Biochemist: The target is the S1 motif domain of Arabidopsis thaliana rRNA biogenesis protein RRP5: DMGVQGYVKNTMSKGCFIILSRTVEAKVRLSNLCDTFVKEPEKEFPVGKLVTGRVLNVEPLSKRIEVTLK

The starting antibody Fv, numbered sequentially along each chain, is: VH: EVQLVESGGGLVQPGGSLRLSCAASGFAFGDYVLDWVRQAPGKGLEWVADVILEINLLIYNQRFKGRFTLSVDRSKNTLYLQMNSLRAEDTAVYYCARYSLFDLLFKYWGQGTLVTVSS VL: DIQMTQSPSSLSASVGDRVTITCKASQDIKNAVAWYQQKPGKAPKLLIYSADKLGTGVPSRFSGSGSGTDFTLTISSLQPEDFATYYCQQLRRLPRTFGQGTKVEIK

In silico complex, binder last:
Amino acid sequence: DMGVQGYVKNTMSKGCFIILSRTVEAKVRLSNLCDTFVKEPEKEFPVGKLVTGRVLNVEPLSKRIEVTLK
Amino acid sequence: EVQLVESGGGLVQPGGSLRLSCAASGFAFGDYVLDWVRQAPGKGLEWVADVILEINLLIYNQRFKGRFTLSVDRSKNTLYLQMNSLRAEDTAVYYCARYSLFDLLFKYWGQGTLVTVSS
Amino acid sequence: DIQMTQSPSSLSASVGDRVTITCKASQDIKNAVAWYQQKPGKAPKLLIYSADKLGTGVPSRFSGSGSGTDFTLTISSLQPEDFATYYCQQLRRLPRTFGQGTKVEIK
Repeated sequence: DMGVQGYVKNTMSKGCFIILSRTVEAKVRLSNLCDTFVKEPEKEFPVGKLVTGRVLNVEPLSKRIEVTLK
Repeated sequence: EVQLVESGGGLVQPGGSLRLSCAASGFAFGDYVLDWVRQAPGKGLEWVADVILEINLLIYNQRFKGRFTLSVDRSKNTLYLQMNSLRAEDTAVYYCARYSLFDLLFKYWGQGTLVTVSS
Repeated sequence: DIQMTQSPSSLSASVGDRVTITCKASQDIKNAVAWYQQKPGKAPKLLIYSADKLGTGVPSRFSGSGSGTDFTLTISSLQPEDFATYYCQQLRRLPRTFGQGTKVEIK
């Protein structure tokens, strides 16, 4: 019910965005990418990587779904 | 015309169960968020749960932990709220509402269904 | 959970008065606020979303303002049909929470 699967859309120093469906995206904060510190997020979570996570928050109107990959 | 019609309310004893239905029509069912909001007599509004139909995500207010569950029948465009282990404080009008993740401009509400939990 | 505190709890005003209702969030919620009007025996109706944006079909005498933690709903010239209870709701974080309501009575 809280689990989602998607593909990394882009990755930056603060985290990444993932695609959950054709119209729905989620944000993963840097601290939620992995249980351990991620030095180079772009290399460990490249565009197109399939990831599985859990939803932390849903903010309507901003199209913001926040996910953890931990 | 967008319509949301709640049903299934009634009188139930404490500890009992009840399933509410929200029958939706007039829109592309899978493109929206549906939620349940309740209002105890003479009291304010309390969010119960959402479903984001596009990604089949069910979201619950943890206040109702384990007692309330959502389910969806897409063939009937219907959202259900299964309520178990009911208590007197669950007495309320239960409203179904629809909005999108992008635009509350078109938030629609049903007229509600009354649940009374009493001995 | 983010608490939304409305004030006043109730007020009496005359037709034509300017009415303001405030809502204070216990944490920064940016502009993620909606306001609703509810008349007795009816479902709530959306008035304002994103703190200051008017819902469909809502008269222009309603307006919203604020950001962060402090939000205001204003009715610039109260009409007889505005006699109702008003609620704010924060949509920034789960669980979605409402203020306790403000009942507006016509004097």

Structural biologist: The structures, and every judgment that binding rises, falls or holds, are computed rather than measured.

Biochemist: The first trial combines VH I55Y, VH L101V and VL R93T. What happens?

Structural biologist: Computed binding goes down sharply, so the starting design remains the incumbent. Originally, VH I55 rests against target L20 and V24, VH L101 also meets V24, and VL R93 forms a salt bridge with target E66. The variant cannot be placed reliably, so its contacts are unknown, and no single substitution can be blamed.

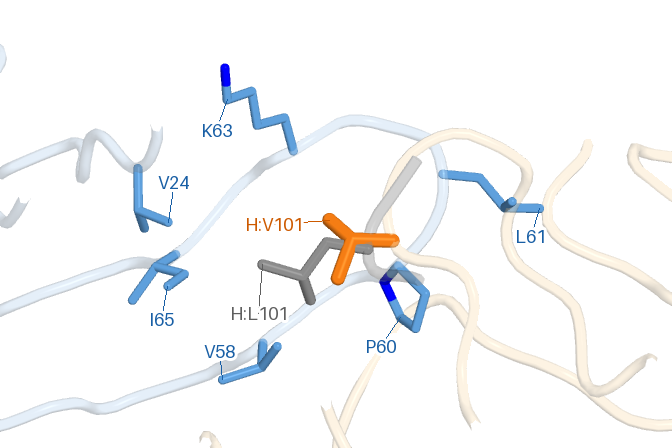
VH L101V overlaid on the earlier pose near target V24, P60 and I65, with the old side chain gray, the new one orange and target residues blue. These views use one predicted model apiece and draw its polar contacts as dashes; only those that persist from model to model count as bonds in the text.

Biochemist: What about VH Y99F alone?

Structural biologist: It is predicted to destabilize the complex greatly. VH Y99, in CDR-H3, lies against target P60. Phenylalanine keeps the ring and drops only the hydroxyl, which suggests that a polar group matters here, but there is no dependable pose to show why.

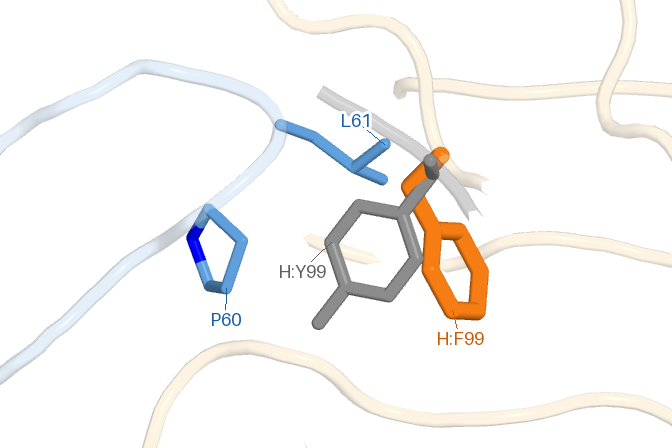
VH Y99F beside target P60 and L61.

Biochemist: And VL R92K with VL R96Y?

Structural biologist: Computed binding goes up, making this the incumbent. In CDR-L3, VL K92 keeps the backbone hydrogen bond to target N57 and the salt bridge to target E59, and now also packs against E59. VL Y96, like the arginine, bonds to the backbone of target V58 and contacts target P60. VL R93 loses its salt bridge. An aromatic ring may fit the proline better, though this trial cannot divide the credit.

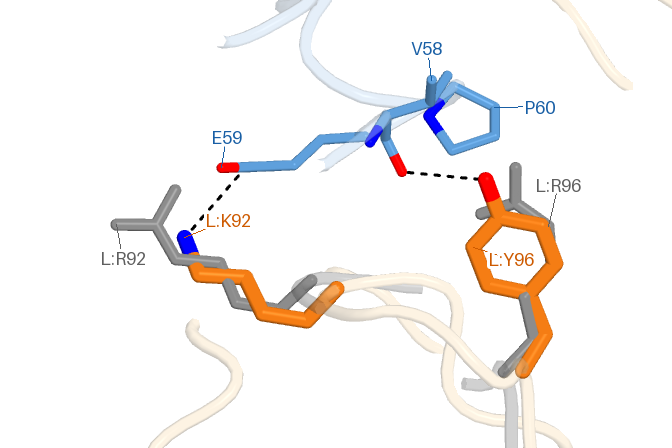
VL R92K and VL R96Y with target V58, E59 and P60.

Biochemist: How does VL L91M fare on that background?

Structural biologist: Predicted binding is essentially unchanged, and leucine stays. It contacts target P60 and L61, whereas methionine keeps only P60. The hydrogen bond from VH E54 to the backbone of target T23 also disappears, at no evident cost.

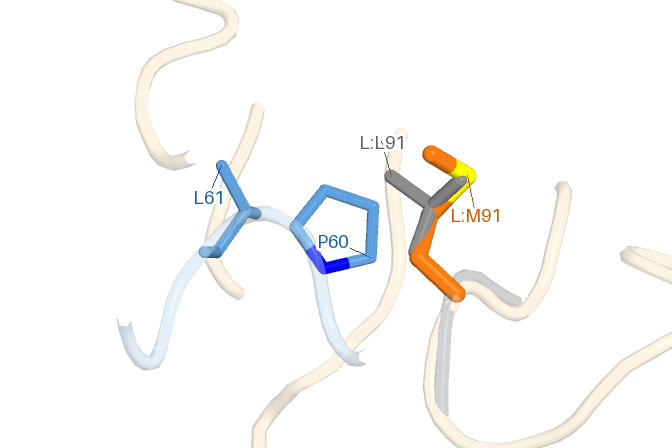
VL L91M next to target P60 and L61.

Biochemist: What do VH F102Y and VL L94N do together?

Structural biologist: That variant is less likely to bind, by the model, and is dropped. VH Y102 retains the contact with target K63 and adds packing and hydrogen bonding to target T23. VL N94 preserves the backbone bond to target N57. These contacts don't explain the decline; extra hydrogen bonds are no guarantee of improvement.

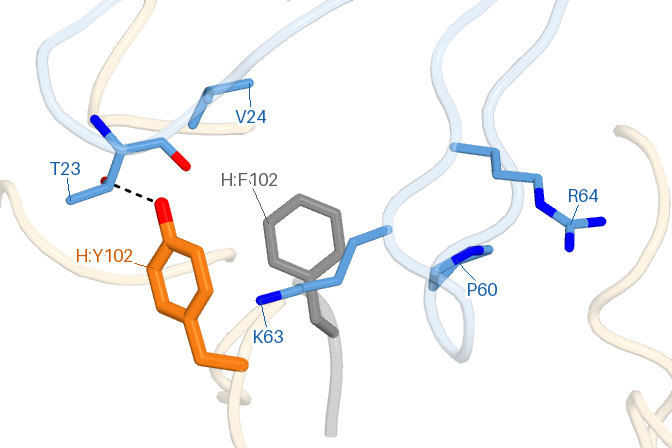
VH F102Y among target T23, V24 and K63.

Biochemist: Next comes VL V33Y with VL Y96E.

Structural biologist: Computed binding falls steeply, and the incumbent stands. VL V33, in CDR-L1, only grazes target L61, while VL Y96 engages target V58 and P60. The variant has no trustworthy pose. A carboxylate may be a poor partner for the proline, or the bulky tyrosine may crowd its own domain, but both are conjectures.

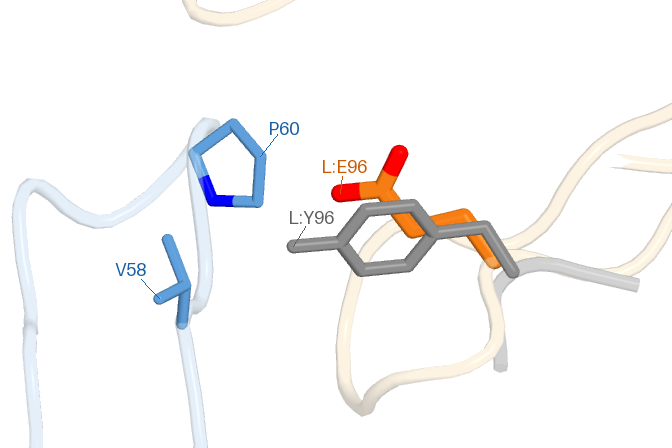
VL Y96E superimposed on the earlier pose, near target V58 and P60.

Biochemist: What about VH L101I plus VH L104S?

Structural biologist: The model finds binding about equally likely, so neither is kept. VH residue 101 trades target V24 for target I65, another hydrophobic partner. VH L104 packs against target L61, while the small, polar serine only brushes P60 and L61. That leucine contact may be dispensable.

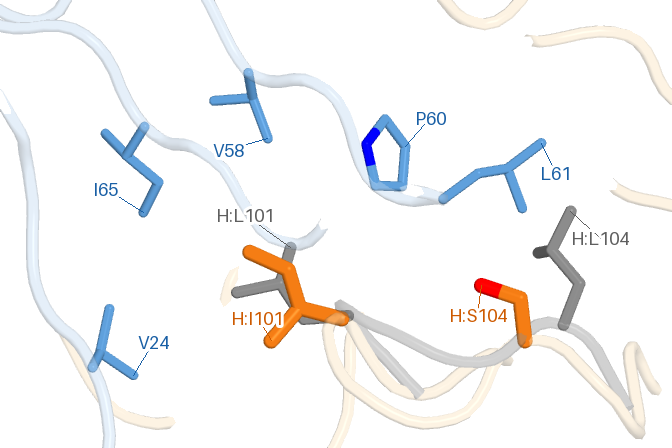
VH L101I and VH L104S with target V24, P60, L61 and I65.

Biochemist: And VH I55L with VL Y96R?

Structural biologist: The pair is predicted to destabilize the complex and is discarded. In CDR-H2, VH L55 still covers target L20 and V24, and VL R96 has the same partners as tyrosine, target V58 and P60. VH E54 loses its bond to the backbone of target T23, but that also happens harmlessly with VL L91M. Losing the aromatic ring is a plausible cause, though it isn't isolated.

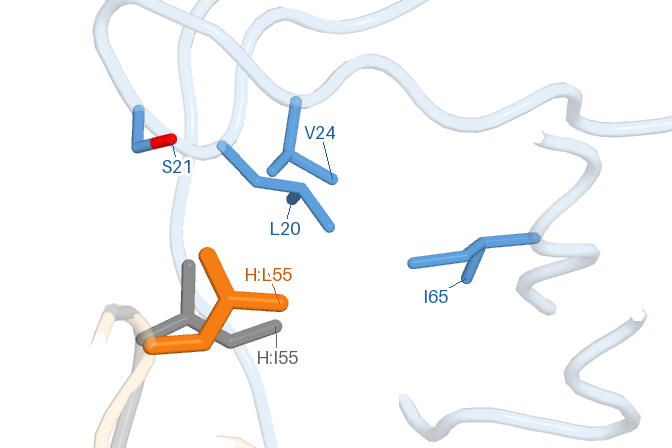
VH I55L near target L20, S21 and V24.

Biochemist: What does VH S100K do?

Structural biologist: It is predicted to stabilize the complex and joins the incumbent. Neither serine nor lysine holds a steady contact with the target. Nearby, however, VH F102 gains a backbone-to-backbone hydrogen bond with target P60 and packs against target S62. The lysine may therefore act indirectly, by changing how CDR-H3 sits.

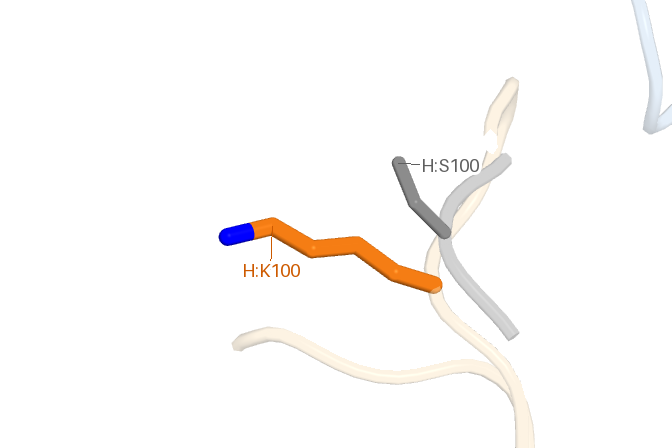
VH S100K, with no target residue close enough to draw.

Biochemist: How about VH Y99R, VL Y49W and VL R93S together?

Structural biologist: Computed binding goes down, and none is retained. VH R99 scarcely reaches target P60, where tyrosine packs, and the framework substitution VL Y49W gives up target L61. VL residue 93 skims target N57 either way. Some contacts appear elsewhere, but VH I52 and I59 leave target V58, and VH F102 loses its backbone bond to P60. A looser fit along this stretch may explain the decline.

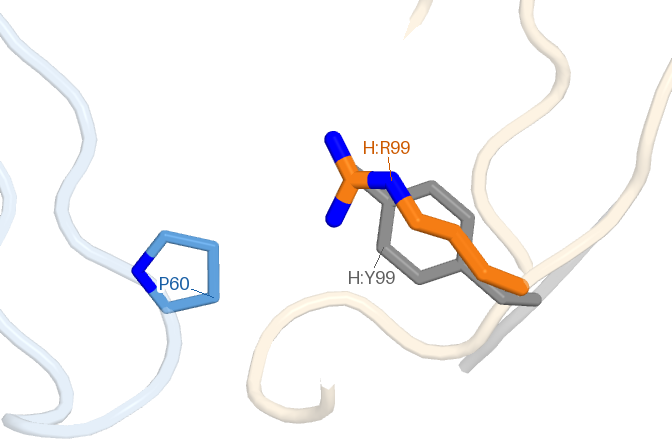
VH Y99R beside target P60.

Biochemist: What follows from VL V33L with VL Y96Q?

Structural biologist: By the model, this design is less likely to bind, so the incumbent holds. VL residue 33 remains at the fringe of target L61. VL Q96 loses tyrosine's bond to the backbone of target V58 and hardly meets target P60. That makes glutamine the likelier cause, although the substitutions come together.

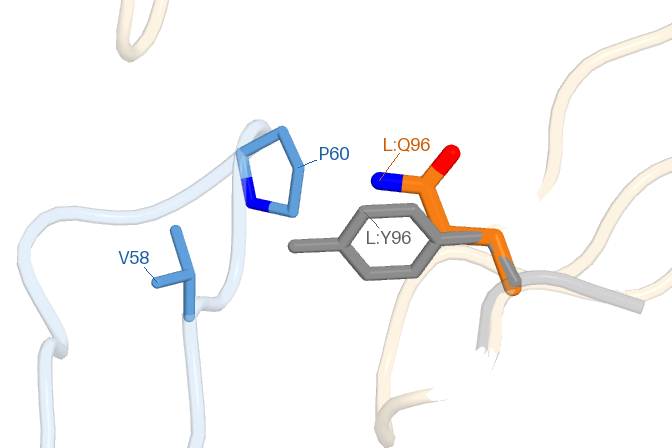
VL Y96Q with target V58 and P60.

Biochemist: And VH L104V by itself?

Structural biologist: Computed binding holds level, and the substitution isn't adopted. Leucine lies against target P60 and L61, whereas the shorter valine has no lasting target contact. VH L101 now meets P60, perhaps compensating.

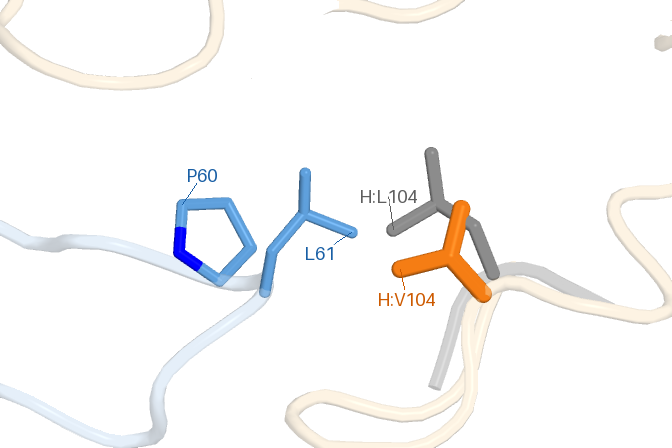
VH L104V near target P60 and L61.

Biochemist: What about VH L57I paired with VL Y96R?

Structural biologist: The prediction is a less stable complex, so both are set aside. VH I57 keeps target M2 and V55 and adds V4, while VL R96 again keeps target V58 and P60. Elsewhere, VH L58 gains a backbone bond to target D1, VH E54 stops packing against target S21, and VL K30 approaches the similarly charged target R64. The contacts are mixed, but VL Y96R again accompanies a decline.

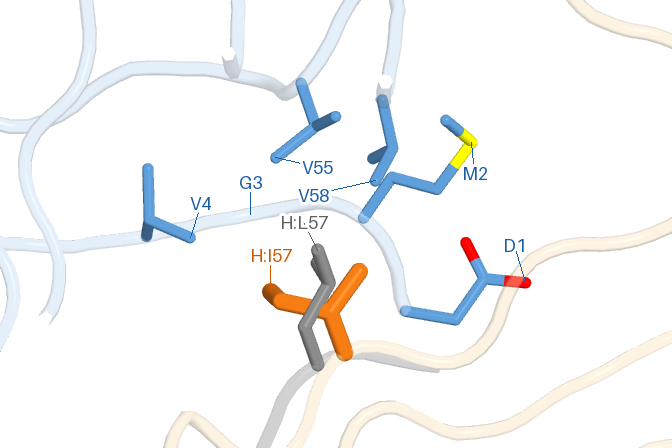
VH L57I among target M2, V4 and V55.

Biochemist: How do VH G30N, VH F102G and VH L104I fare?

Structural biologist: The design is more likely to bind, by the model, and becomes the incumbent. VH residue 30, in CDR-H1, has no persistent target contact before or after. VH G102 gives up packing against target S62 and K63 but keeps the backbone bond to target P60. VH I104 withdraws from target P60 and L61, and VH I59 from target V58. Meanwhile, VH L101 gains P60 and K63, and VH L105 gains P60. Glycine may let the loop settle around the proline, though its contribution isn't separable.

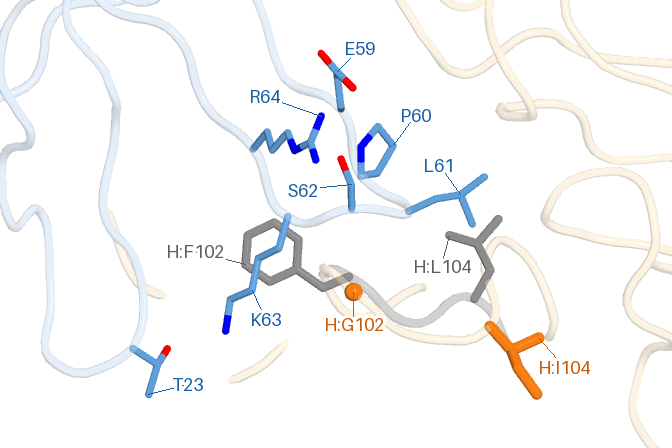
VH F102G and VH L104I with target P60, L61, S62 and K63.

Biochemist: And VL R93Y?

Structural biologist: Predicted stability is about the same, so arginine stays. It packs against target N57, which tyrosine only grazes, suggesting that this side-chain contact contributes little.

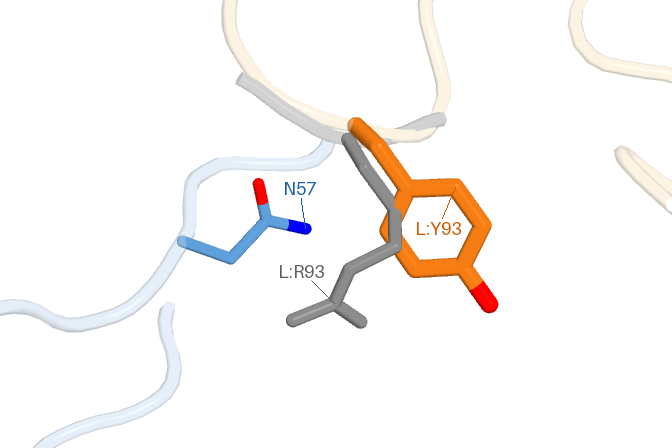
VL R93Y beside target N57.

Biochemist: Which design comes out best overall?

Structural biologist: The one carrying VH G30N, S100K, F102G and L104I with VL R92K and R96Y. Its computed binding is far above the start's, and its interface is modelled with confidence: VH: EVQLVESGGGLVQPGGSLRLSCAASGFAFNDYVLDWVRQAPGKGLEWVADVILEINLLIYNQRFKGRFTLSVDRSKNTLYLQMNSLRAEDTAVYYCARYKLGDILFKYWGQGTLVTVSS VL: DIQMTQSPSSLSASVGDRVTITCKASQDIKNAVAWYQQKPGKAPKLLIYSADKLGTGVPSRFSGSGSGTDFTLTISSLQPEDFATYYCQQLKRLPYTFGQGTKVEIK

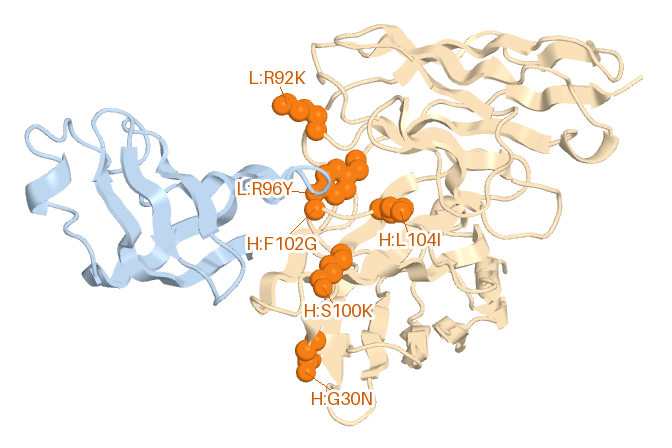
The whole final complex, with the target pale blue, the binder pale orange and side chains that differ from the start as orange spheres.

Biochemist: So what does this target want from a binder?

Structural biologist: The predictions favor aromatic and aliphatic side chains around target P60 and L61. VH Y99, VH L101 and VL Y96 meet the proline, while VH L105 and VL L91 meet both residues. Hydrogen bonds frame this cluster, from VL Y96 to the backbone of target V58, from the VH G102 backbone to P60, and from the VL K92 and L94 backbones to target N57. A positive charge at VL 92 pairs with target E59.

In CDR-H2, hydrophobic VH I52, I55, L57 and I59 cover target M2, L20, V24, V55 and V58, and VH E54 hydrogen-bonds to target S21 and T23, though no trial isolates these positions. Lysine at VH 100 is favored without steadily touching the target, and VH 102 needs no side chain in the final setting.

The predictions argue against replacing VH Y99, even with phenylalanine. They also favor keeping VL Y96, since arginine, glutamine and glutamate all accompany losses, albeit alongside other substitutions. VH 104 and VL 93 appear more forgiving.